Mutating a minibinder against a DUF4180 protein

The target is a DUF4180 domain-containing protein from Bacteroidota.

Target sequence: MKIDYVNTGNTQLAVLESDTVVMATVQDAIDILMESSYAGAEAVVAFEHQFPPEFFDLRTGLAGEILQKYSTYNGRLVIVGDFSKITSRSLQDFIRESNRVGRILFLESIDDAIQRL

Starting binder: MEEIRRILDRLSREEVEAAWERVKKLRKALLAIRERDGPSPEIEDALELIAWIEYRLQIRYIAIRREEERRR

A model of the two together, with the target as the first chain:
Amino acid sequence: MKIDYVNTGNTQLAVLESDTVVMATVQDAIDILMESSYAGAEAVVAFEHQFPPEFFDLRTGLAGEILQKYSTYNGRLVIVGDFSKITSRSLQDFIRESNRVGRILFLESIDDAIQRL
Amino acid sequence: MEEIRRILDRLSREEVEAAWERVKKLRKALLAIRERDGPSPEIEDALELIAWIEYRLQIRYIAIRREEERRR
Repeated sequence: MKIDYVNTGNTQLAVLESDTVVMATVQDAIDILMESSYAGAEAVVAFEHQFPPEFFDLRTGLAGEILQKYSTYNGRLVIVGDFSKITSRSLQDFIRESNRVGRILFLESIDDAIQRL
Repeated sequence: MEEIRRILDRLSREEVEAAWERVKKLRKALLAIRERDGPSPEIEDALELIAWIEYRLQIRYIAIRREEERRR
């Protein structure tokens, strides 16, 4: 797994480069946050395919636990993907509320992340 | 559900942390039952309620952290 640091003028983003899952556990998410934070990044930008299916099944608790850790450590996580196909009502609601709070953002592109942050 | 939301929105930091830990234990227990017996509508509904509660607790935690920062 490789991290690309992208500067947006006022903010540095840690963009995860991997074709495979790298956010498999809560500890993986913490390790990535710590590394990116040490490098000065304001947010971690990951892609939908970099999370296991368990993340998008709220009943597993994985998303909630990652959100709690990022809140505890004042981190921000952006997940880039196509969320228009989601049919689960609870996941739709979670995404809407998460985007409102701003700790974990579900966005459709890195360009959206750059504009939002 | 509005009653529960109102209660969760007023918890102290200690109450949020304690509630979070108890809810995690409950989720673990329900997942173990689902593994043993297979899914059922009752278990799936309970797991979704737990996920909602966990999220409300996190929102409350963020609010507490913001208030603590403002007071410094």

All structures and binding effects here are model predictions, and experiments might show something different.

The binder's Arg27 touches the target's Thr60, Gly61 and Glu65, its Glu44 pairs with target Arg59, and its Arg66 grazes target Val101. Do Arg27→Asn, Glu44→Leu and Arg66→His reduce affinity? Yes, predicted affinity falls, and the starting binder remains the working design. The variant cannot be placed reliably, perhaps because salt bridges to the target's Glu65 and Arg59 are removed.

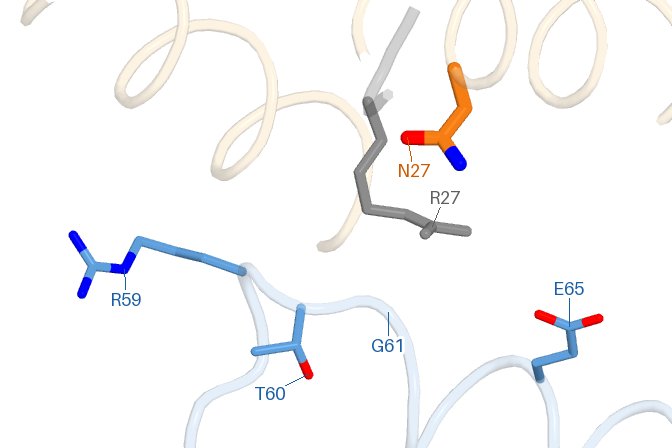
Arg27→Asn (old side chain gray, new orange) beside target Arg59, Thr60, Gly61 and Glu65 (blue). The close-ups each come from a single predicted structure, whose polar contacts are dashed; the text goes by what most predictions agree on, which may be fewer bonds.

The binder's Leu47 and Glu48 rest on target Arg59, and its Ala51 on target Leu58. If Leu47→Ile, Glu48→His and Ala51→Leu were made, would binding suffer? Yes, modelled binding suffers, so they are dropped. No dependable arrangement emerges; leucine may be too bulky for position 51.

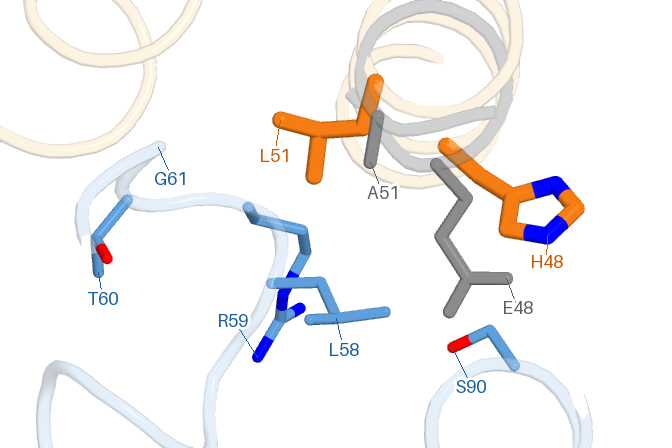
Glu48→His and Ala51→Leu, overlaid on the earlier pose near target Leu58 and Arg59.

The binder's Glu48 touches target Arg59, while its Tyr55, Arg56 and Gln58 lie along the target's Leu67, Gln68, Phe94 and Glu97. May I ask whether Glu48→Tyr, Tyr55→Arg, Arg56→Tyr and Gln58→His are bad news? Yes, they are predicted to be, and are discarded. Without a trustworthy pose, the contacts cannot identify a culprit.

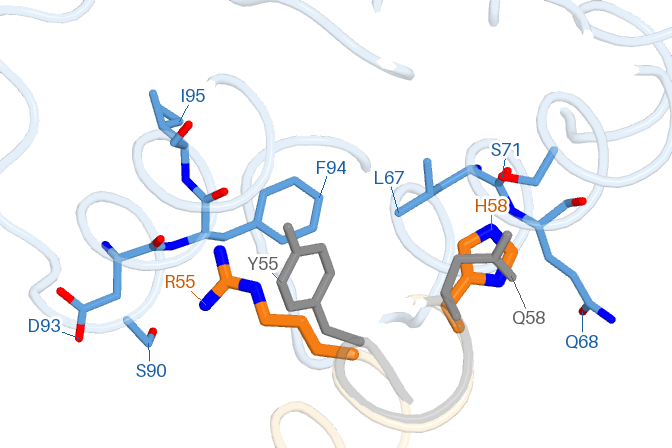
Tyr55→Arg and Gln58→His, overlaid on the earlier pose near target Leu67, Gln68 and Phe94.

The binder's Ala63 has no lasting contact with the target. Does Ala63→Glu lower affinity? No, computed affinity rises, and this becomes the working design. The glutamate forms a salt bridge with target Arg100. Reaching a positive charge that alanine could not use probably explains the gain, though neighbouring contacts also rearrange.

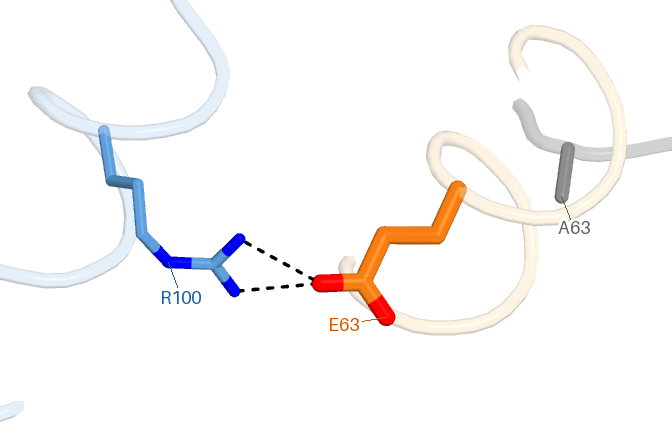
Ala63→Glu beside target Arg100.

The binder's Tyr55 now lies on the target's Asp93, Phe94 and Glu97, and its Arg56 pairs with that glutamate. Its Ile62 touches target Leu67, Val101 and Arg103, and its Arg65 hydrogen-bonds to target Ser71 and Asn74. With Tyr55→Gly, Arg56→Ile, Ile62→Val and Arg65→Lys, would binding suffer? No, predicted binding improves greatly, and all are kept.

Of the new residues, only Val62 makes substantial contact, with target Leu67, Ser71 and Arg103. The binder shifts, however, bringing its Met1 and Arg5 to target Glu97. Removing the large tyrosine may permit a better seating, but no mutation can be credited alone.

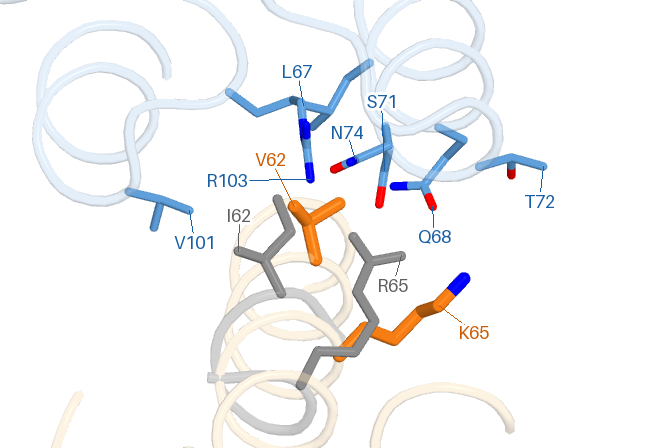
Ile62→Val and Arg65→Lys near target Leu67, Ser71, Asn74 and Arg103.

The binder's Glu44 and Leu47 engage target Arg59, its Glu63 pairs with target Arg100, and its Arg66 bonds to the backbone of target Val101. Might Glu44→Trp, Leu47→Val, Glu63→Leu and Arg66→Ile be bad news? Yes, very bad for predicted binding, and none is kept. The model finds no convincing placement, plausibly because the target's arginines lose their acidic partners.

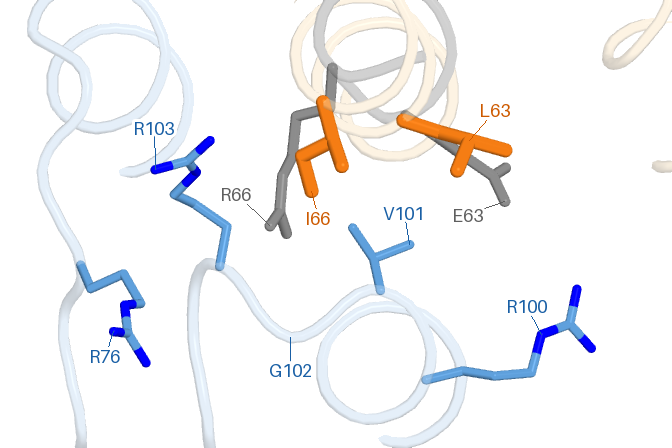
Arg66→Ile and Glu63→Leu near target Arg100, Val101 and Arg103.

The binder's Arg27 bonds to the backbone of target Thr60, its Arg34 sits near the like-charged target Arg59, and its Ile59 covers target Phe94, Glu97, Ser98 and Val101. Do Arg27→Glu, Arg34→Gln and Ile59→Val reduce affinity? Yes, computed affinity drops sharply, so the working design stands. The pose becomes uncertain. An acid near target Glu65 and a smaller hydrophobic side chain could both contribute.

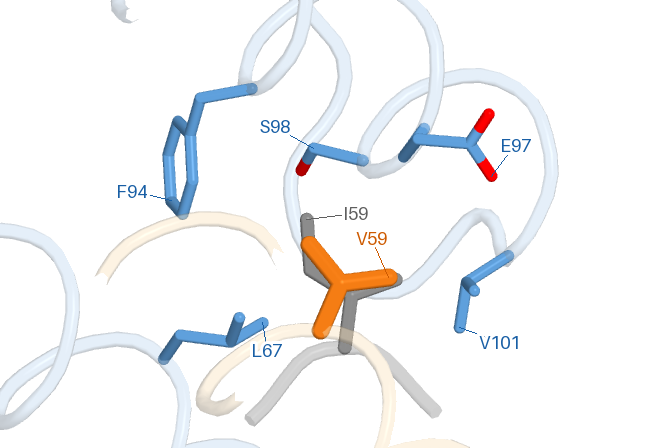
Ile59→Val beside target Phe94, Glu97, Ser98 and Val101.

The binder's Glu44 pairs with target Arg59, its Glu48 bonds to target Ser88 and Ser90, and its Gln58 meets target Gly64 and Gln68. If Glu44→Thr, Glu48→Gln and Gln58→Phe were made, would binding suffer? Yes, severely in the prediction, and they are set aside. There is no reliable pose to inspect, but the missing salt bridge or crowding by phenylalanine may be responsible.

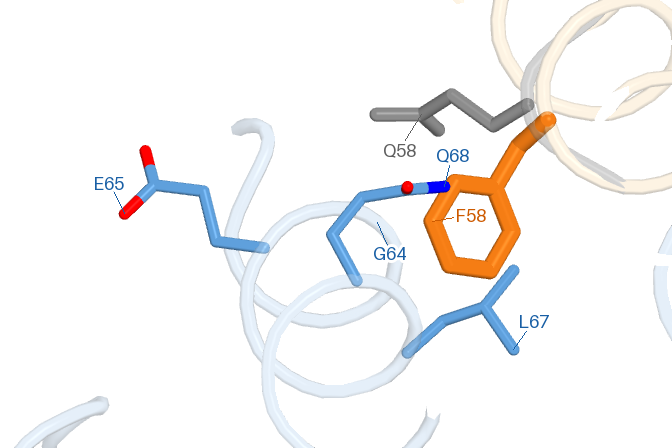
Gln58→Phe, overlaid on the earlier pose near target Gly64, Leu67 and Gln68.

The binder's Leu31 brushes target Arg59, its Ala51 rests on target Leu58 and Arg59, and its Gly55 hardly reaches target Phe94. Are Leu31→Lys, Ala51→Gly and Gly55→Leu bad news, do you think? No, they are good news for modelled binding and join the working design. Lys31 bonds to the backbone of target Thr60, Gly51 keeps little contact, and Leu55 settles against target Leu58, Ala63 and Phe94. Leucine plausibly fills hydrophobic space that glycine left empty, though its share is not isolated.

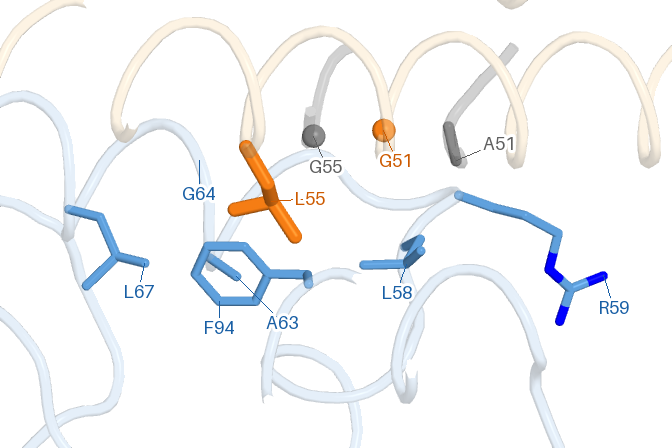
Gly55→Leu and Ala51→Gly near target Leu58, Ala63 and Phe94.

The binder's Arg5 pairs with target Asp93 and Glu97, its Glu48 bonds to target Ser88, its Leu55 occupies that hydrophobic patch, and its Glu63 pairs with target Arg100. Do Arg5→Ile, Glu48→Lys, Leu55→Ala and Glu63→Lys weaken affinity? Yes, predicted affinity plunges, and they are rejected. No clear pose results. Since even glycine was tolerated at position 55, disrupted charge pairing seems a likelier cause than alanine's size.

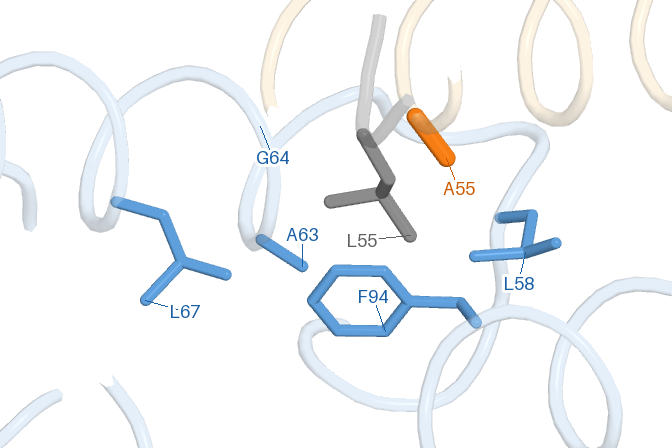
Leu55→Ala, overlaid on the earlier pose near target Leu58, Ala63 and Phe94.

The binder's Lys24 skims target Glu65, its Lys31 bonds to target Thr60, and its Ile59 presses on target Phe94, Glu97 and Ser98. Would binding suffer under Lys24→Glu, Lys31→Leu and Ile59→Glu? Yes, computed binding suffers greatly, and the working design is unchanged. The variant has no credible placement. Leucine served at position 31 before, so suspicion falls on the new acids, especially the one facing the target's Phe94 and Glu97.

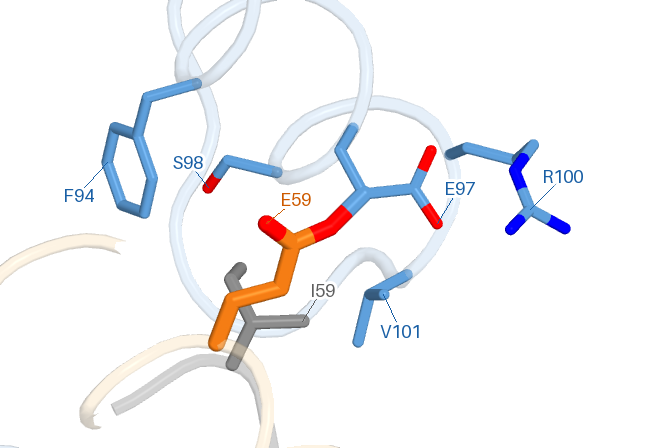
Ile59→Glu beside target Phe94, Glu97 and Ser98.

The binder's Arg5, Leu55 and Glu63 retain the partners described above, and its Tyr61 leans on target Ser71. May I ask whether Arg5→His, Leu55→Tyr, Tyr61→Phe and Glu63→Asp are bad news? Yes, predicted binding is far poorer, so they are dropped. Phe61 and Asp63 keep their main partners, but His5 trades salt bridges for a hydrogen bond to target Glu97. Tyr55 reaches target Leu67 and Ser98, while the binder's Ile59 loses target Phe94. Weaker charge pairing and an oversized ring may both matter.

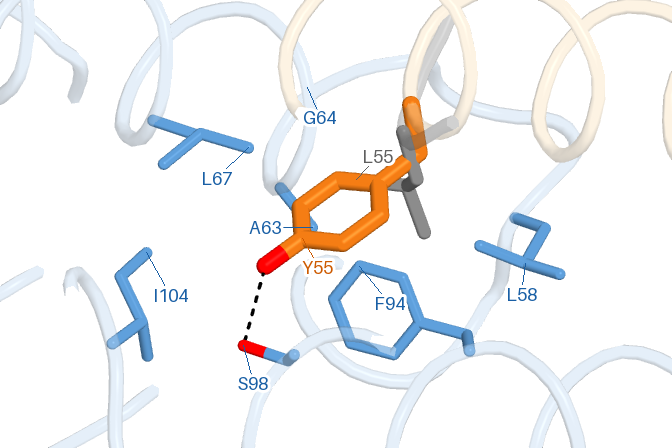
Leu55→Tyr among target Ala63, Leu67, Phe94 and Ser98.

The binder's Glu54 only grazes target Gly61. Does Glu54→Gln reduce affinity? No, modelled affinity increases, and the mutation is carried forward. Gln54 lies against target Gly64 and hydrogen-bonds to target Glu65 and Gln68. The target's glutamate probably repelled the old acid, whereas a neutral amide of similar size can donate a hydrogen bond to it.

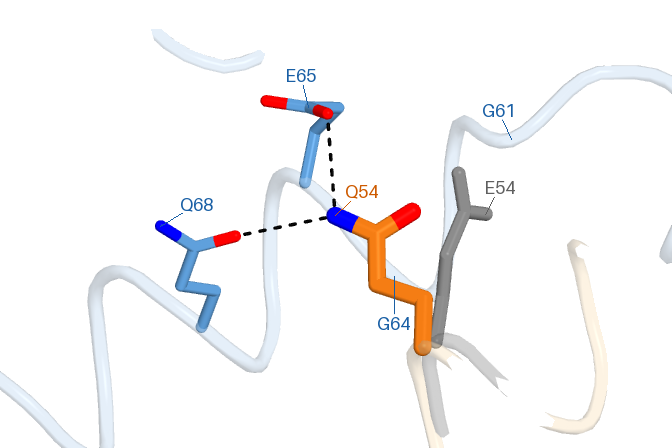
Glu54→Gln beside target Gly64, Glu65 and Gln68.

The binder's Arg27 touches target Gly61 and pairs with target Glu65, its Gly51 brushes target Leu58, and its Gln54 makes those new bonds. If Arg27→Leu, Gly51→Gln and Gln54→Met were made, would binding suffer? Yes, it is predicted to suffer badly, and none is adopted. Gln51 gains contact with target Leu58 and Gly61, but Leu27 and Met54 disengage. Nonpolar side chains apparently cannot replace the polar bonds around target Glu65.

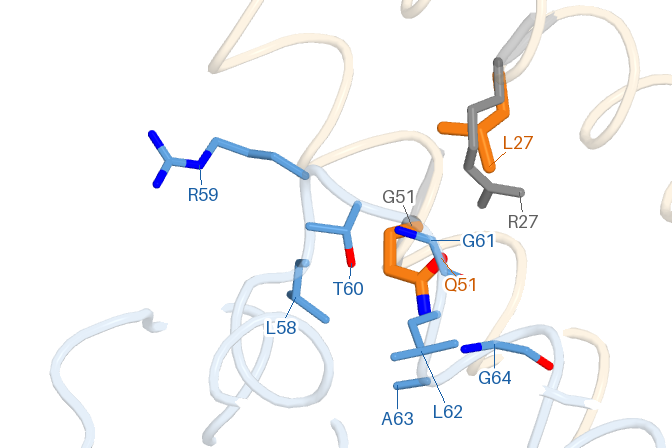
Gly51→Gln and Arg27→Leu near target Leu58, Thr60 and Gly61.

The binder's Arg66 rests on target Val101 and bonds to its backbone. Is Arg66→Asn bad news, would you say? No, it is neither good nor bad for predicted binding, and arginine stays. The shorter Asn66 scarcely reaches target Val101, suggesting that this contact contributes little.

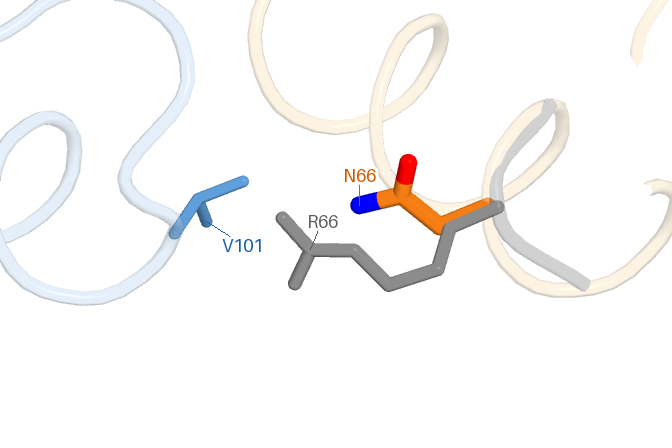
Arg66→Asn beside target Val101.

The binder's Ile59 still sits on target Phe94, Glu97 and Ser98. Does Ile59→Pro lower affinity? Yes, computed affinity falls steeply, so proline is rejected. Pro59 holds none of those contacts, and others along the helix rearrange. Proline lacks the backbone hydrogen that a helix needs, so distortion probably compounds the lost packing.

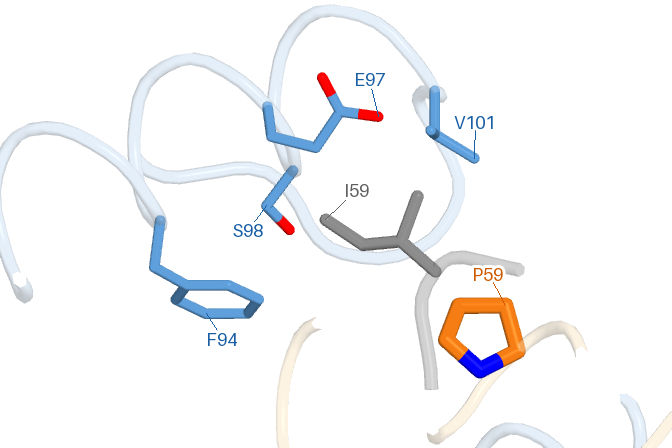
Ile59→Pro beside target Phe94, Glu97, Ser98 and Val101.

The binder's Asp9 has no stable partner, its Glu44 pairs with target Arg59, and its Ile59 sits as before. Would Asp9→Tyr, Glu44→Asp and Ile59→Leu make binding suffer? No, modelled binding improves, and all enter the working design. Tyr9 hydrogen-bonds to target Glu97 and Arg100, Asp44 preserves the salt bridge, and Leu59 adds target Val101. Together these gains may outweigh the lost pairing of the binder's Arg5 with target Glu97.

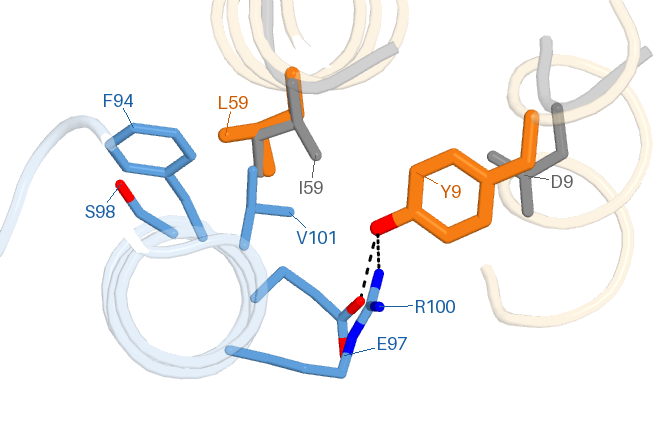
Ile59→Leu and Asp9→Tyr near target Phe94, Glu97, Arg100 and Val101.

The binder's Met1 just reaches target Ser90. May I ask whether Met1→Phe is bad news? Yes, predicted binding weakens, and methionine stays. Phe1 lies against target Arg89, Ser90 and Asp93, while the binder's Leu55 replaces its Glu48 against target Leu58. These contacts do not clearly explain the decline.

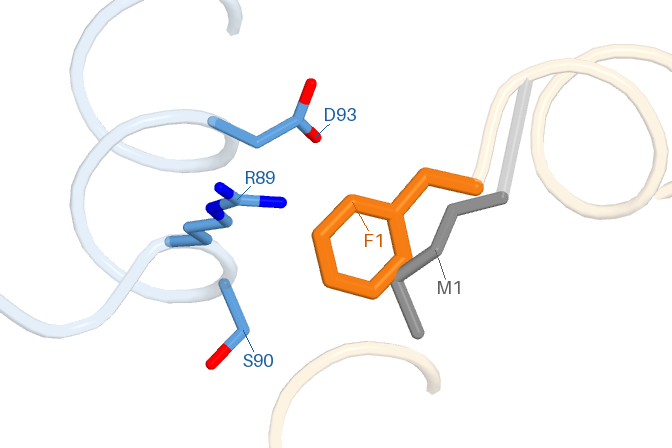
Met1→Phe beside target Arg89, Ser90 and Asp93.

The binder's Glu48 touches target Leu58 and Ser90 and bonds to target Ser88. Does Glu48→Leu reduce affinity? No, computed affinity holds about steady, and glutamate is retained. Leu48 meets target Leu58, Arg59 and Ser90, and the binder's Lys24 and Arg27 pair with target Glu65, perhaps offsetting the lost hydrogen bond.

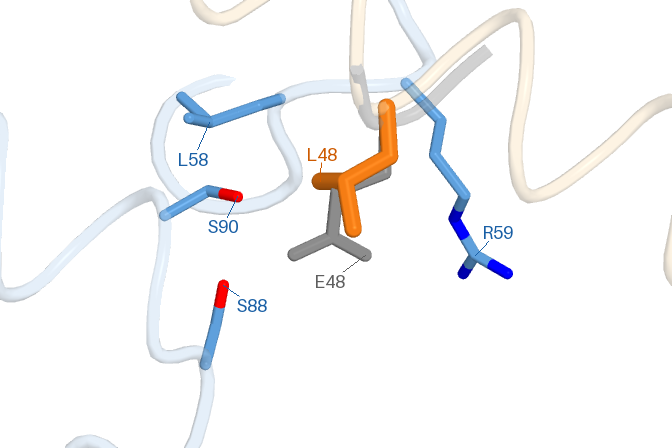
Glu48→Leu among target Leu58, Arg59, Ser88 and Ser90.

The best design overall is the variant that added Asp9→Tyr, Glu44→Asp and Ile59→Leu. It has a confidently modelled interface and is predicted to bind far better than the starting binder.

Final sequence: MEEIRRILYRLSREEVEAAWERVKKLRKALKAIRERDGPSPEIDDALELIGWIQLILQLRYVEIKREEERRR

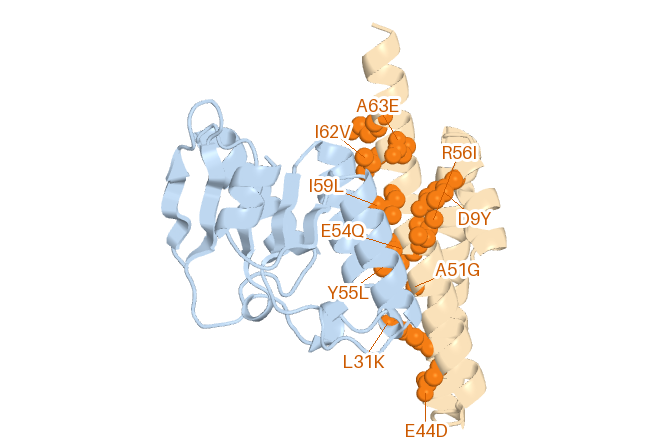
The final complex, with the target pale blue, the binder pale orange and side chains that differ from the start as orange spheres.

What, then, does this target want? The predictions favor medium-sized aliphatic side chains at the centre: the binder's Leu55 against target Ala63, Gly64 and Phe94, and leucine or isoleucine at binder position 59 against target Phe94, Glu97 and Ser98. The binder's Trp20, Trp52, Gln58, Tyr61, Val62 and Lys65 extend this surface.

Around it, they favor matched polar groups: a neutral amide at binder position 54 for target Glu65, an acid at 44 for target Arg59, arginine at 5 for target Asp93, tyrosine at 9 for target Glu97 and Arg100, and basic residues at 27 and 31 near target Thr60 and Gly61. Glutamate at binder position 63 helps when introduced, although its salt bridge is not among the main final contacts. Only the gains from Gln54 and Glu63 are isolated; the others are inferred from grouped mutations.

Binder positions 48 and 66 tolerate some change. The predictions argue against proline at 59 and phenylalanine at 1 and, less certainly, against an acid at 59, tyrosine at 55, bulk at 51, and removing the charges at 5, 27 or 44.